Engineer: The target is a response regulator from Gulosibacter: MAPTSVVIVEPHLLVREGFSLILGAHPDFSVVGTADSVDAMVPLVNAEHPELLCVAAKFDDGTTVVDALERLLHVEGARPRVLLLTGKRDDEVVEVATRRGVVGVISKFSTPEDIVLAVRAAVRPDAAPAAR

The starting minibinder is: MSLKELIKIFLREARALYEKFERVMREGGPDSEDEAEDVLDDLEAIAYWAGIFLEYLRRAARR

Modelled complex:
């Protein structure tokens, strides 16, 4: 049984490495790539065809997860599921992304255990948006 | 990841945020308060994750 393929799209290296460390400790996941921007995400998705993207709410070039969701409409093959990684001032973006079909939302300040639980919930075939 | 690598990464990211903050404050555009707050939020996230890595390193050292 192959592990779930995950790509992490997050502008800050330490946060990206933290998610990779946490998920990489669990054999049910494989972090197949990381990107620091929406522009870098697209070719990685087309090359790796990940099952799940963990995507930050905002990026250094002014783009957001909403831009990422728009770009994903045009990728080849099945679209990955998107788990939104939030900071503290992201409420408006979270609201829009939730209506656009992200499979869950989790804070960047969550514990490692809660991150694993959220990622597992996001990859289940019948996953529903997490209750608040 | 080793402690040395963690310190190097943290210093690099903190320097980048410091330079961004100085640019935002020097230029003082109409969005400068929001941009400064975003820099602060980013710094908080980096600090949080540095703490997570430190705890993992301490657990590994204890055996």
């Amino acid at each position: 049984m192959a592990p779930t393929s995950v790509v992490i799209v997050e502008p800050h290296l330490l946060v990206r490495e933290g998610f990779s460390l946490i998920l990489g400790a669990h054999p049910d996941f494989s972090v197949v790539g990381t990107a620091d921007s929406v522009d870098a995400m697209v070719p990685l998705v087309n090359a790796e065809h990940p099952e799940l993207l963990c995507v930050a709410a905002k990026f250094d070039d002014g783009t957001t997860v909403v831009d990422a969701l728009e770009r994903l409409l045009h990728v080849e093959g099945a679209r990955p599921r998107v788990l939104l990684l939030t900071g503290k001032r992201d409420d408006e973006v979270v609201e829009v992304a939730t209506r656009r079909g992200v499979v869950g939302v989790i804070s960047k300040f969550s514990t490692p255990e809660d991150i694993v639980l959220a990622v597992r919930a996001a990859v289940r075939p019948d996953a529903a948006p997490a209750a608040r | 990841m080793s402690l040395k690598e963690l310190i190097k990464i943290f210093l690099r990211e903190a320097r980048a945020l410091y330079e961004k903050f100085e640019r935002v404050m020097r230029e003082g555009g109409p969005d400068s308060e929001d941009e400064a707050e975003d820099v602060l939020d980013d710094l908080e996230a980096i600090a949080y994750w540095a703490g997570i890595f430190l705890e993992y390193l301490r657990r590994a050292a204890r055996r």

Analyst: All structures and outcomes here come from computing and comparing models, not from measurement.

Engineer: In terms of binding, is a binder with Asp42Gly, Ile46Trp, Tyr48Val and Trp49Met an improvement or a regression over the start?

Analyst: A large predicted regression, so the start remains the working design. Originally, binder Asp42 and Ile46 meet target His12, Tyr48 hydrogen-bonds to the target backbone at Phe109 and Ser110, and Trp49 covers a hydrophobic patch. The variant has no reliable pose, so the blame cannot be divided.

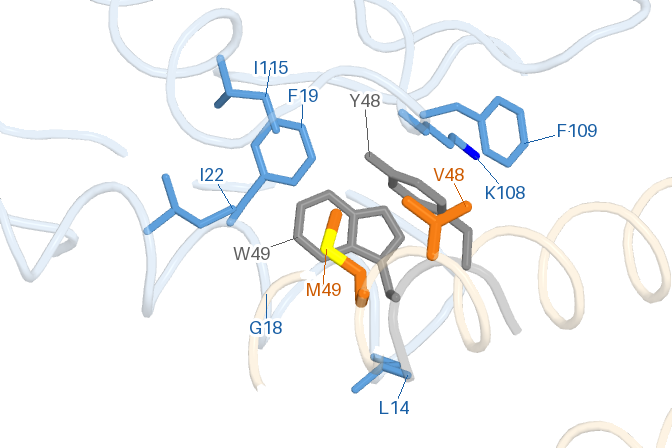
Trp49Met and Tyr48Val near target Phe19 and Phe109, with old side chains gray, new ones orange and target residues blue. These views use one predicted model apiece and draw its polar contacts as dashes; a bond that most other predictions lack is treated as absent in the text.

Engineer: How do Glu13Pro, Glu44Asp, Ile46Val and Phe53Leu look for binding?

Analyst: Very poor; predicted binding deteriorates sharply, and no dependable pose emerges. Binder Glu13 normally hydrogen-bonds to the backbone of target Leu13 and Leu14. Proline cannot reproduce that and may distort the first helix, though the other edits could contribute.

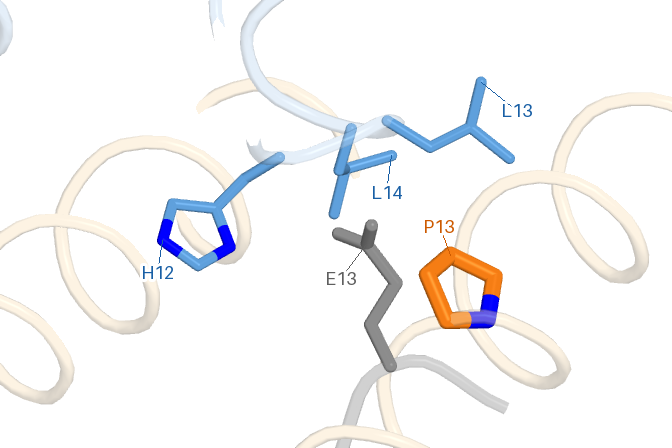
Glu13Pro laid onto the earlier pose, beside target His12, Leu13 and Leu14.

Engineer: What consequence is predicted for target engagement with Phe53His alone?

Analyst: Probably stronger engagement. On the binder's second helix, Phe53 rests against target Leu14, Glu17, Gly18 and Leu21. Histidine gives up Leu21 but hydrogen-bonds to the backbone of Leu14 and Gly18, suggesting that this spot suits a ring with polar atoms. Binder Asp38 also gains a salt bridge to target Lys58. This becomes the working design.

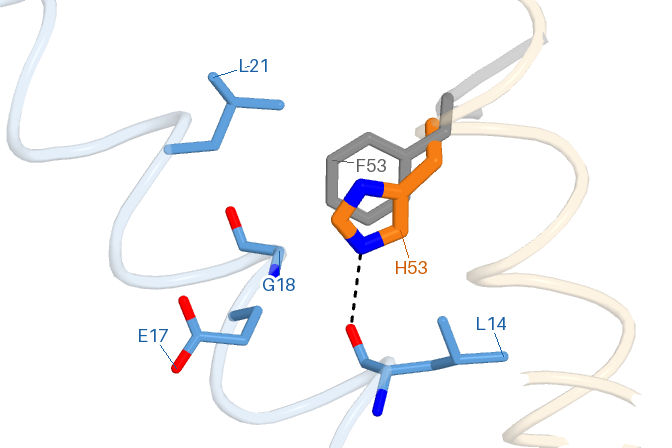
Phe53His beside target Leu14, Glu17, Gly18 and Leu21.

Engineer: Is adding Ile9Asn, Asp34Glu, Asp41Val and Ile46Val an improvement or a regression?

Analyst: A predicted improvement, and all four edits are kept. Binder Val41 trades aspartate's salt bridge with target Arg89 for packing against Lys88, Arg89 and Phe109. The other edited positions keep their partners, while binder Met1 and Leu6 pick up contact with target Leu14. Broader nonpolar packing may explain the gain, but no edit is isolated.

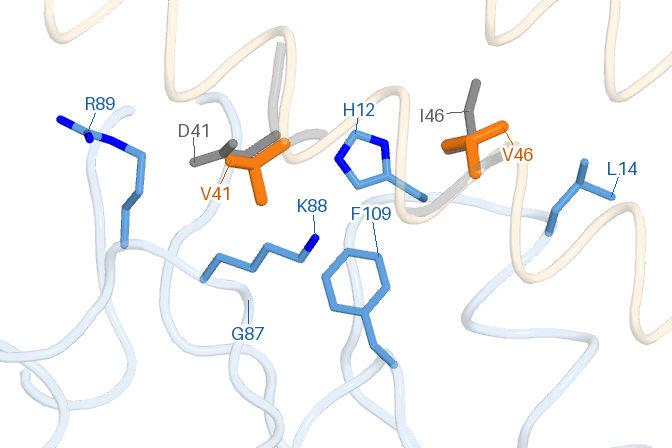
Asp41Val and Ile46Val with target His12, Lys88, Arg89 and Phe109.

Engineer: How do Leu17Lys, Glu34Ala, Asp38Tyr and Tyr48Trp look?

Analyst: Poor; modelled binding deteriorates, and they are dropped. Binder Lys17 gains a salt bridge to target Asp60, and Tyr38 a hydrogen bond to target Asp90. However, positions 34 and 38 lose their bridges to target Arg89, and Trp48 loses tyrosine's bond to the backbone of target Ser110. Those losses may outweigh the gains.

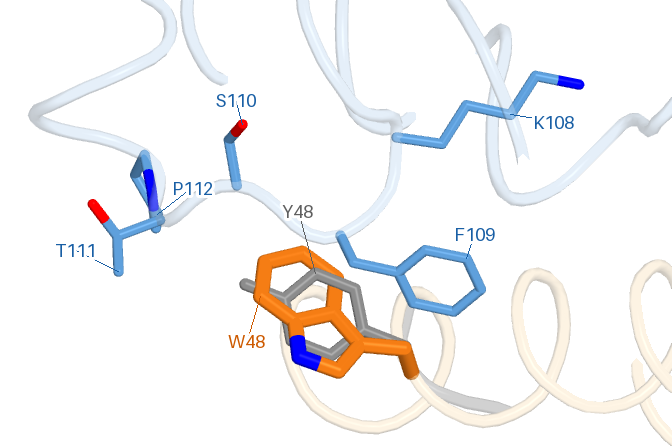
Tyr48Trp beside target Phe109 and Ser110.

Engineer: Predict the consequence of Phe10Tyr, Glu37Ala, Trp49Met and Tyr56Asn.

Analyst: Probably no change in engagement, so the working design stands. Binder Met49 still covers target Leu14, Val15, Gly18 and Phe19, but loses tryptophan's reach to Ile22 and Ile115 and its bond to the Lys108 backbone. The other three keep their partners. A smaller hydrophobic side chain seems tolerable here, at least in this combination.

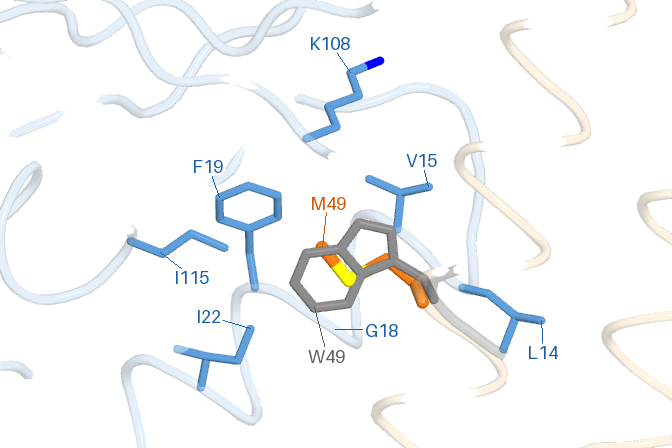
Trp49Met among target Leu14, Val15, Phe19, Ile22 and Ile115.

Engineer: Is the design with Met1Lys, Val41Glu, Glu44Trp and Ile52Phe an improvement or a regression?

Analyst: Neither; it is predicted to perform on par and is not adopted. Binder Phe52 extends beyond target Pro112 to Gly18, Leu21 and Ile22. Meanwhile, position 1 lets go of the target, Glu41 leaves target Phe109, and Trp44 replaces a salt bridge to target Lys88 with packing. These effects may cancel.

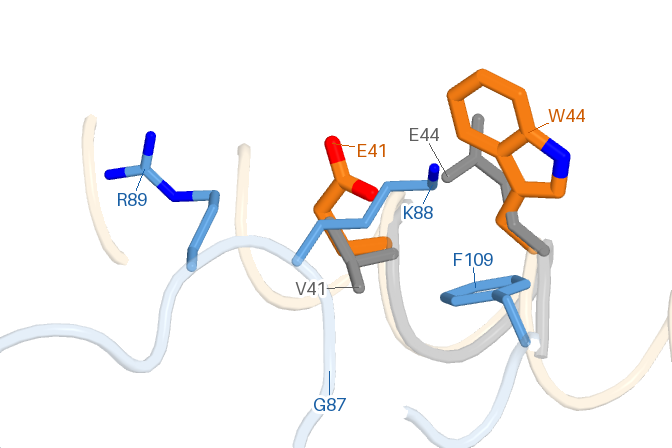
Val41Glu and Glu44Trp near target Lys88, Arg89 and Phe109.

Engineer: How does Glu37Ala look by itself?

Analyst: Unremarkable, with predicted binding unchanged, so Glu37 stays. Alanine still touches target Arg89, suggesting that this contact does not need a long acidic side chain.

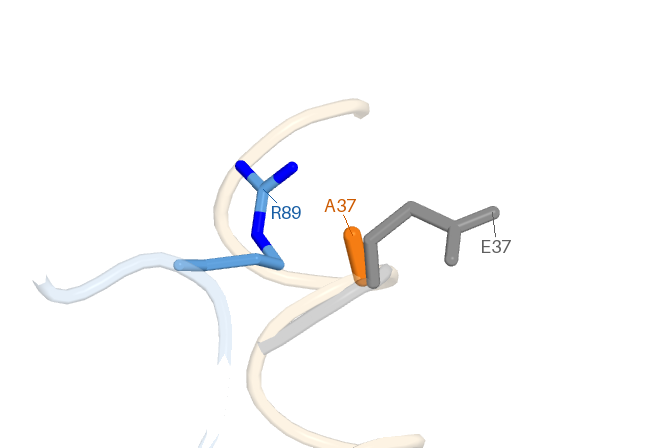
Glu37Ala beside target Arg89.

Engineer: What should Glu33Asp do to engagement?

Analyst: Probably nothing, and it is not kept. Neither acid at this second-helix position holds a lasting contact with the target, so shortening it plausibly matters little.

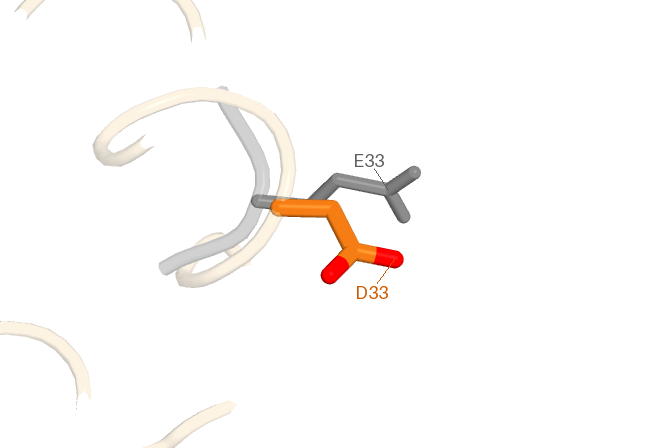
Glu33Asp, with no target residue close enough to draw.

Engineer: Is Leu6Tyr an improvement or a regression?

Analyst: A large predicted regression, so Leu6 stays. From the binder's first helix, leucine leans on target Leu14. Tyrosine finds no stable contact, and binder Trp49 loses Leu14 too. The larger, more polar ring may fit poorly into this hydrophobic cluster.

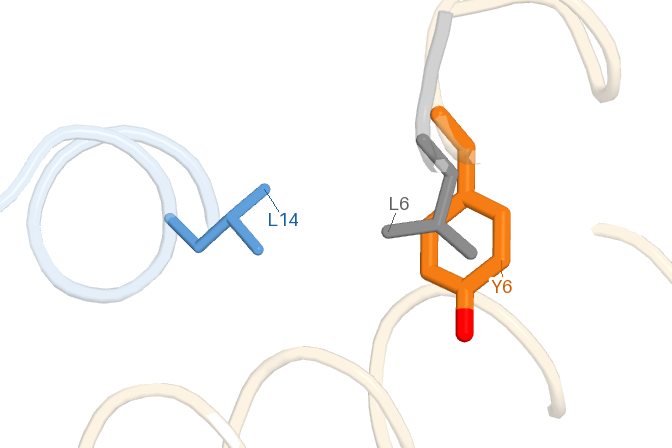
Leu6Tyr near target Leu14.

Engineer: How does Glu13Leu look for binding?

Analyst: Very poor; computed binding falls steeply, and the edit is discarded. The new leucine touches target Leu14 but loses glutamate's packing on target His12 and Leu13 and its backbone hydrogen bonds. Second-helix contacts with target His12 and Arg89 also slip. Glutamate probably anchors the binder by capping exposed backbone amides at the start of the target helix, which a hydrocarbon cannot do.

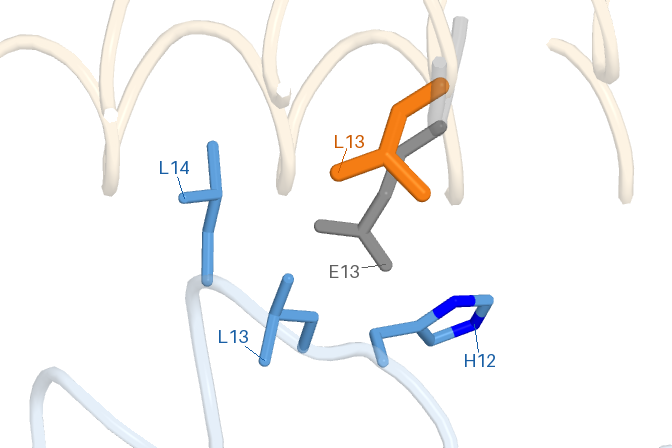
Glu13Leu beside target His12, Leu13 and Leu14.

Engineer: Predict the consequence of Asn9Val, Val41Asp, Val46Trp and His53Val.

Analyst: Probably much weaker engagement, so none carries forward. Binder Val53 touches only target Leu21, without histidine's backbone bonds. Trp46 moves from target His12 to Leu14, and Asp41 exchanges valine's packing for a bridge to target Arg89. Position 9 keeps its partners, making the other three likelier causes.

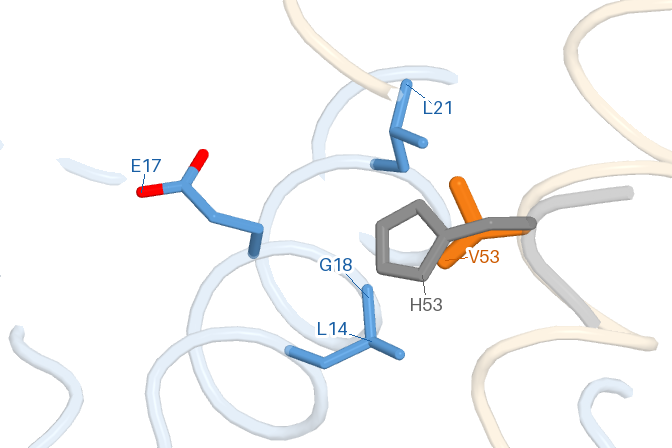
His53Val with target Leu14, Glu17, Gly18 and Leu21.

Engineer: Is Ala14Ser an improvement or a regression?

Analyst: Neither; it is modelled on par, and alanine stays. Neither residue at this first-helix position steadily meets the target, so the added hydroxyl seems to have no partner there.

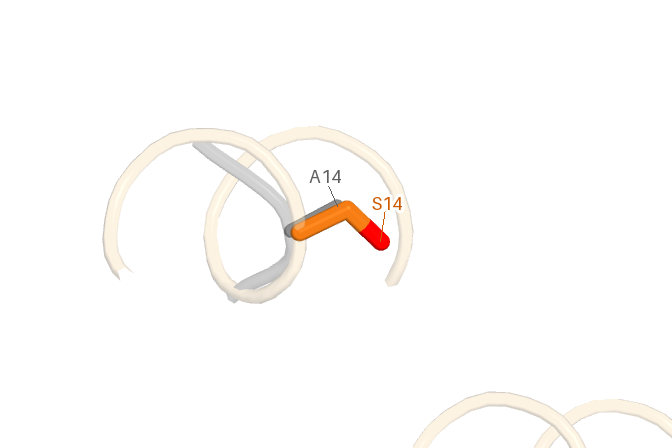
Ala14Ser, with no target residue within drawing range.

Engineer: How do Leu6Ser, Phe10Tyr, Glu13Arg and Glu44Ala look?

Analyst: Very poor; expected binding deteriorates greatly, and the working design stands. Binder Ser6 and Arg13 both lose their hold around target Leu14, although Tyr10 keeps its own. Ala44 retains target Phe109 but cannot bridge to Lys88. The earlier single edits make positions 6 and 13 plausible culprits, without proving it here.

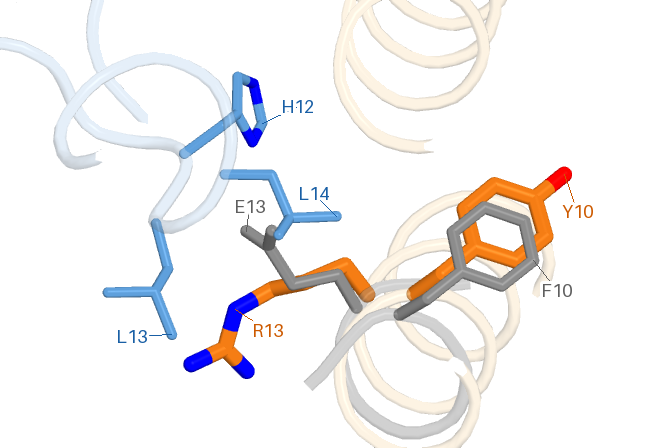
Glu13Arg and Phe10Tyr near target His12, Leu13 and Leu14.

Engineer: What is the likely consequence of Tyr56Asn alone?

Analyst: Probably no change in engagement, so tyrosine remains. Both residues reach target Leu21 from late in the second helix. Some contacts shift elsewhere, but the aromatic ring appears dispensable.

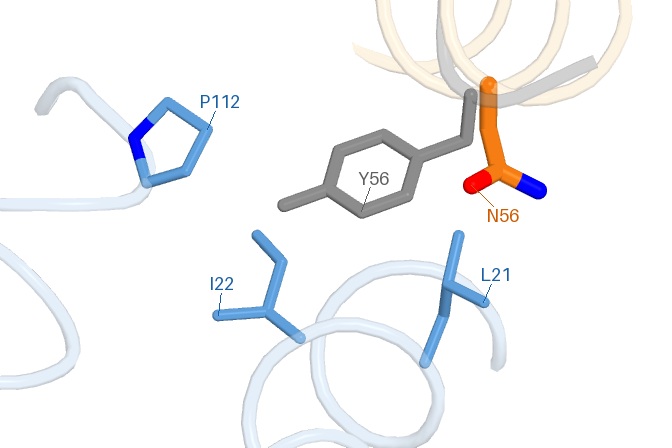
Tyr56Asn with target Leu21, Ile22 and Pro112.

Engineer: Is reverting with Glu34Asp an improvement or a regression?

Analyst: Neither; predicted binding is comparable, and Glu34 stays. Either acid forms a salt bridge with target Arg89, so side-chain length seems unimportant. This also suggests that Asp34Glu contributes little to the earlier combined gain.

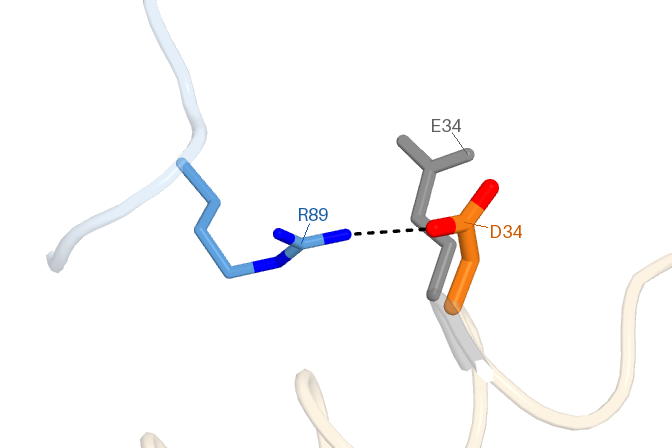
Glu34Asp beside target Arg89.

Engineer: How does Glu44Ile look for binding?

Analyst: Promising: predicted binding improves, and the edit joins the working design. Isoleucine keeps the contact with target Phe109 and gives up the salt bridge to Lys88, which pairs with binder Glu37 and Asp38 instead. A branched hydrophobic side chain may suit the phenyl ring while those acids satisfy the lysine. The gain comes despite binder Glu34 leaving target Arg89 and nearing the like-charged Asp91.

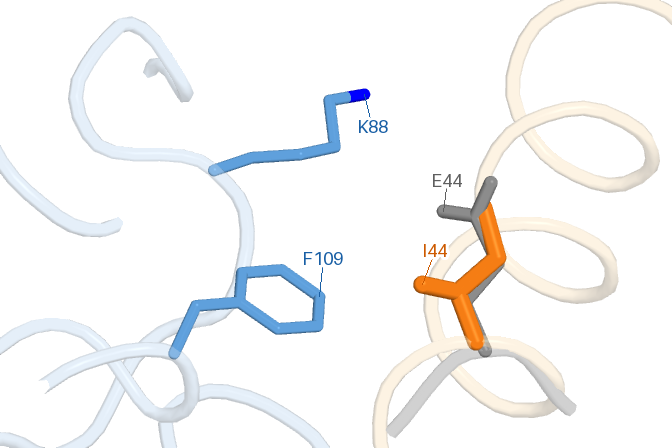
Glu44Ile beside target Lys88 and Phe109.

Engineer: Predict the consequence of Tyr56His.

Analyst: Probably unchanged engagement, and it is not adopted. Histidine lies against target Leu21 as tyrosine and asparagine do, again suggesting a permissive position.

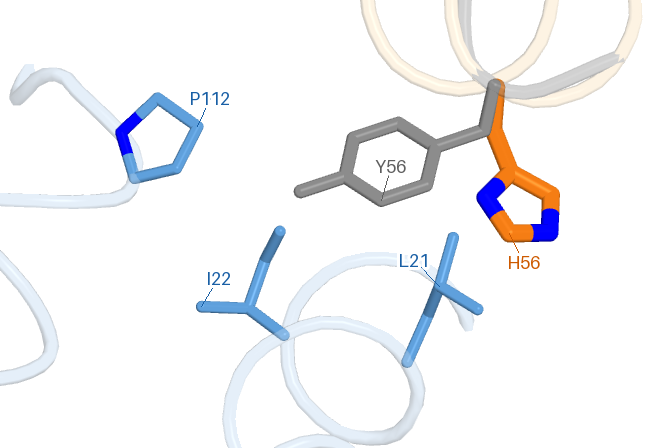
Tyr56His near target Leu21, Ile22 and Pro112.

Engineer: Are Asp38Gln, Val41Tyr, Tyr48Leu and His53Tyr together an improvement or a regression?

Analyst: A large predicted regression, so they are left out. Binder Gln38 loses the bridges to target Lys58 and Lys88, and Tyr41 loses target Gly87 and Phe109. Leu48 and Tyr53 still touch the target but no longer bond to its backbone, and binder Asp42 loses its hydrogen bond to target His12. Losing these polar anchors together probably matters, though their shares are unknown.

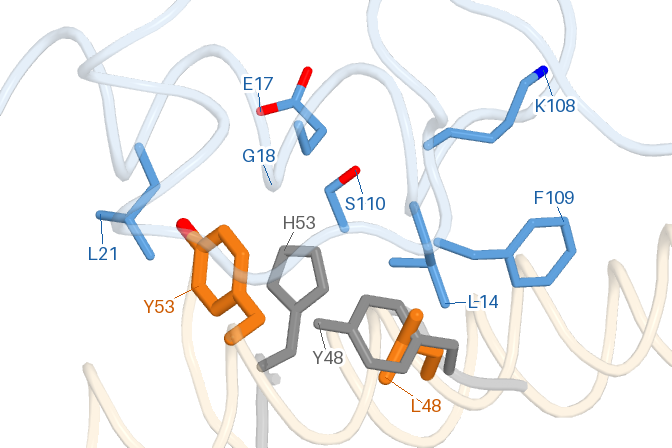
His53Tyr and Tyr48Leu with target Glu17, Leu21, Phe109 and Ser110.

Engineer: Which design comes out best overall?

Analyst: The one carrying Ile9Asn, Asp34Glu, Asp41Val, Glu44Ile, Ile46Val and Phe53His. It is predicted to bind far better than the start, with a confidently modelled interface.

Its sequence is: MSLKELIKNFLREARALYEKFERVMREGGPDSEEEAEDVLVDLIAVAYWAGIHLEYLRRAARR

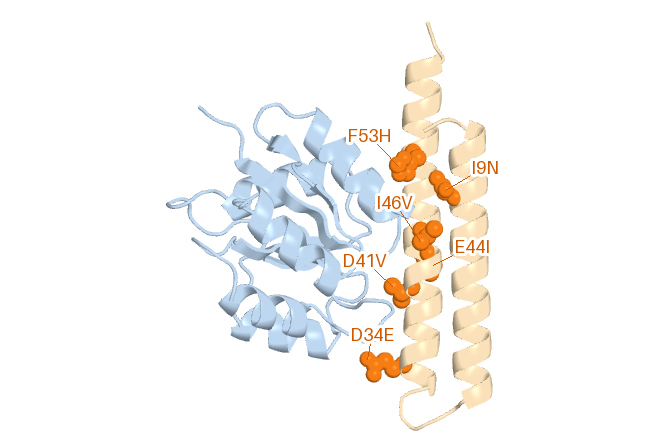
The final complex, with the target pale blue, the binder pale orange and side chains that differ from the start as orange spheres.

Engineer: What does this target want from a binder?

Analyst: The predictions favor hydrogen bonds to the target backbone, surrounded by hydrophobic packing. Single edits give the clearest support for binder Glu13 at the backbone of target Leu13 and Leu14, His53 at that of target Leu14 and Gly18, Leu6 against target Leu14, and Ile44 against target Phe109.

With less direct evidence, they favor binder Asp42 and a compact Val46 beside target His12, Val41 and a hydrogen-bonding Tyr48 around target Phe109, and acids near target Lys58 and Lys88. Binder position 49 suits a hydrophobic residue over target Val15 and Phe19, while binder positions 14, 33, 34, 37 and 56 tolerate the single edits tried.

The predictions argue against replacing binder Glu13 or putting tyrosine at position 6. Designs with tryptophan at 46, or without the backbone bonds from 48 or 53, also fare worse, although mostly in combinations that leave the cause uncertain.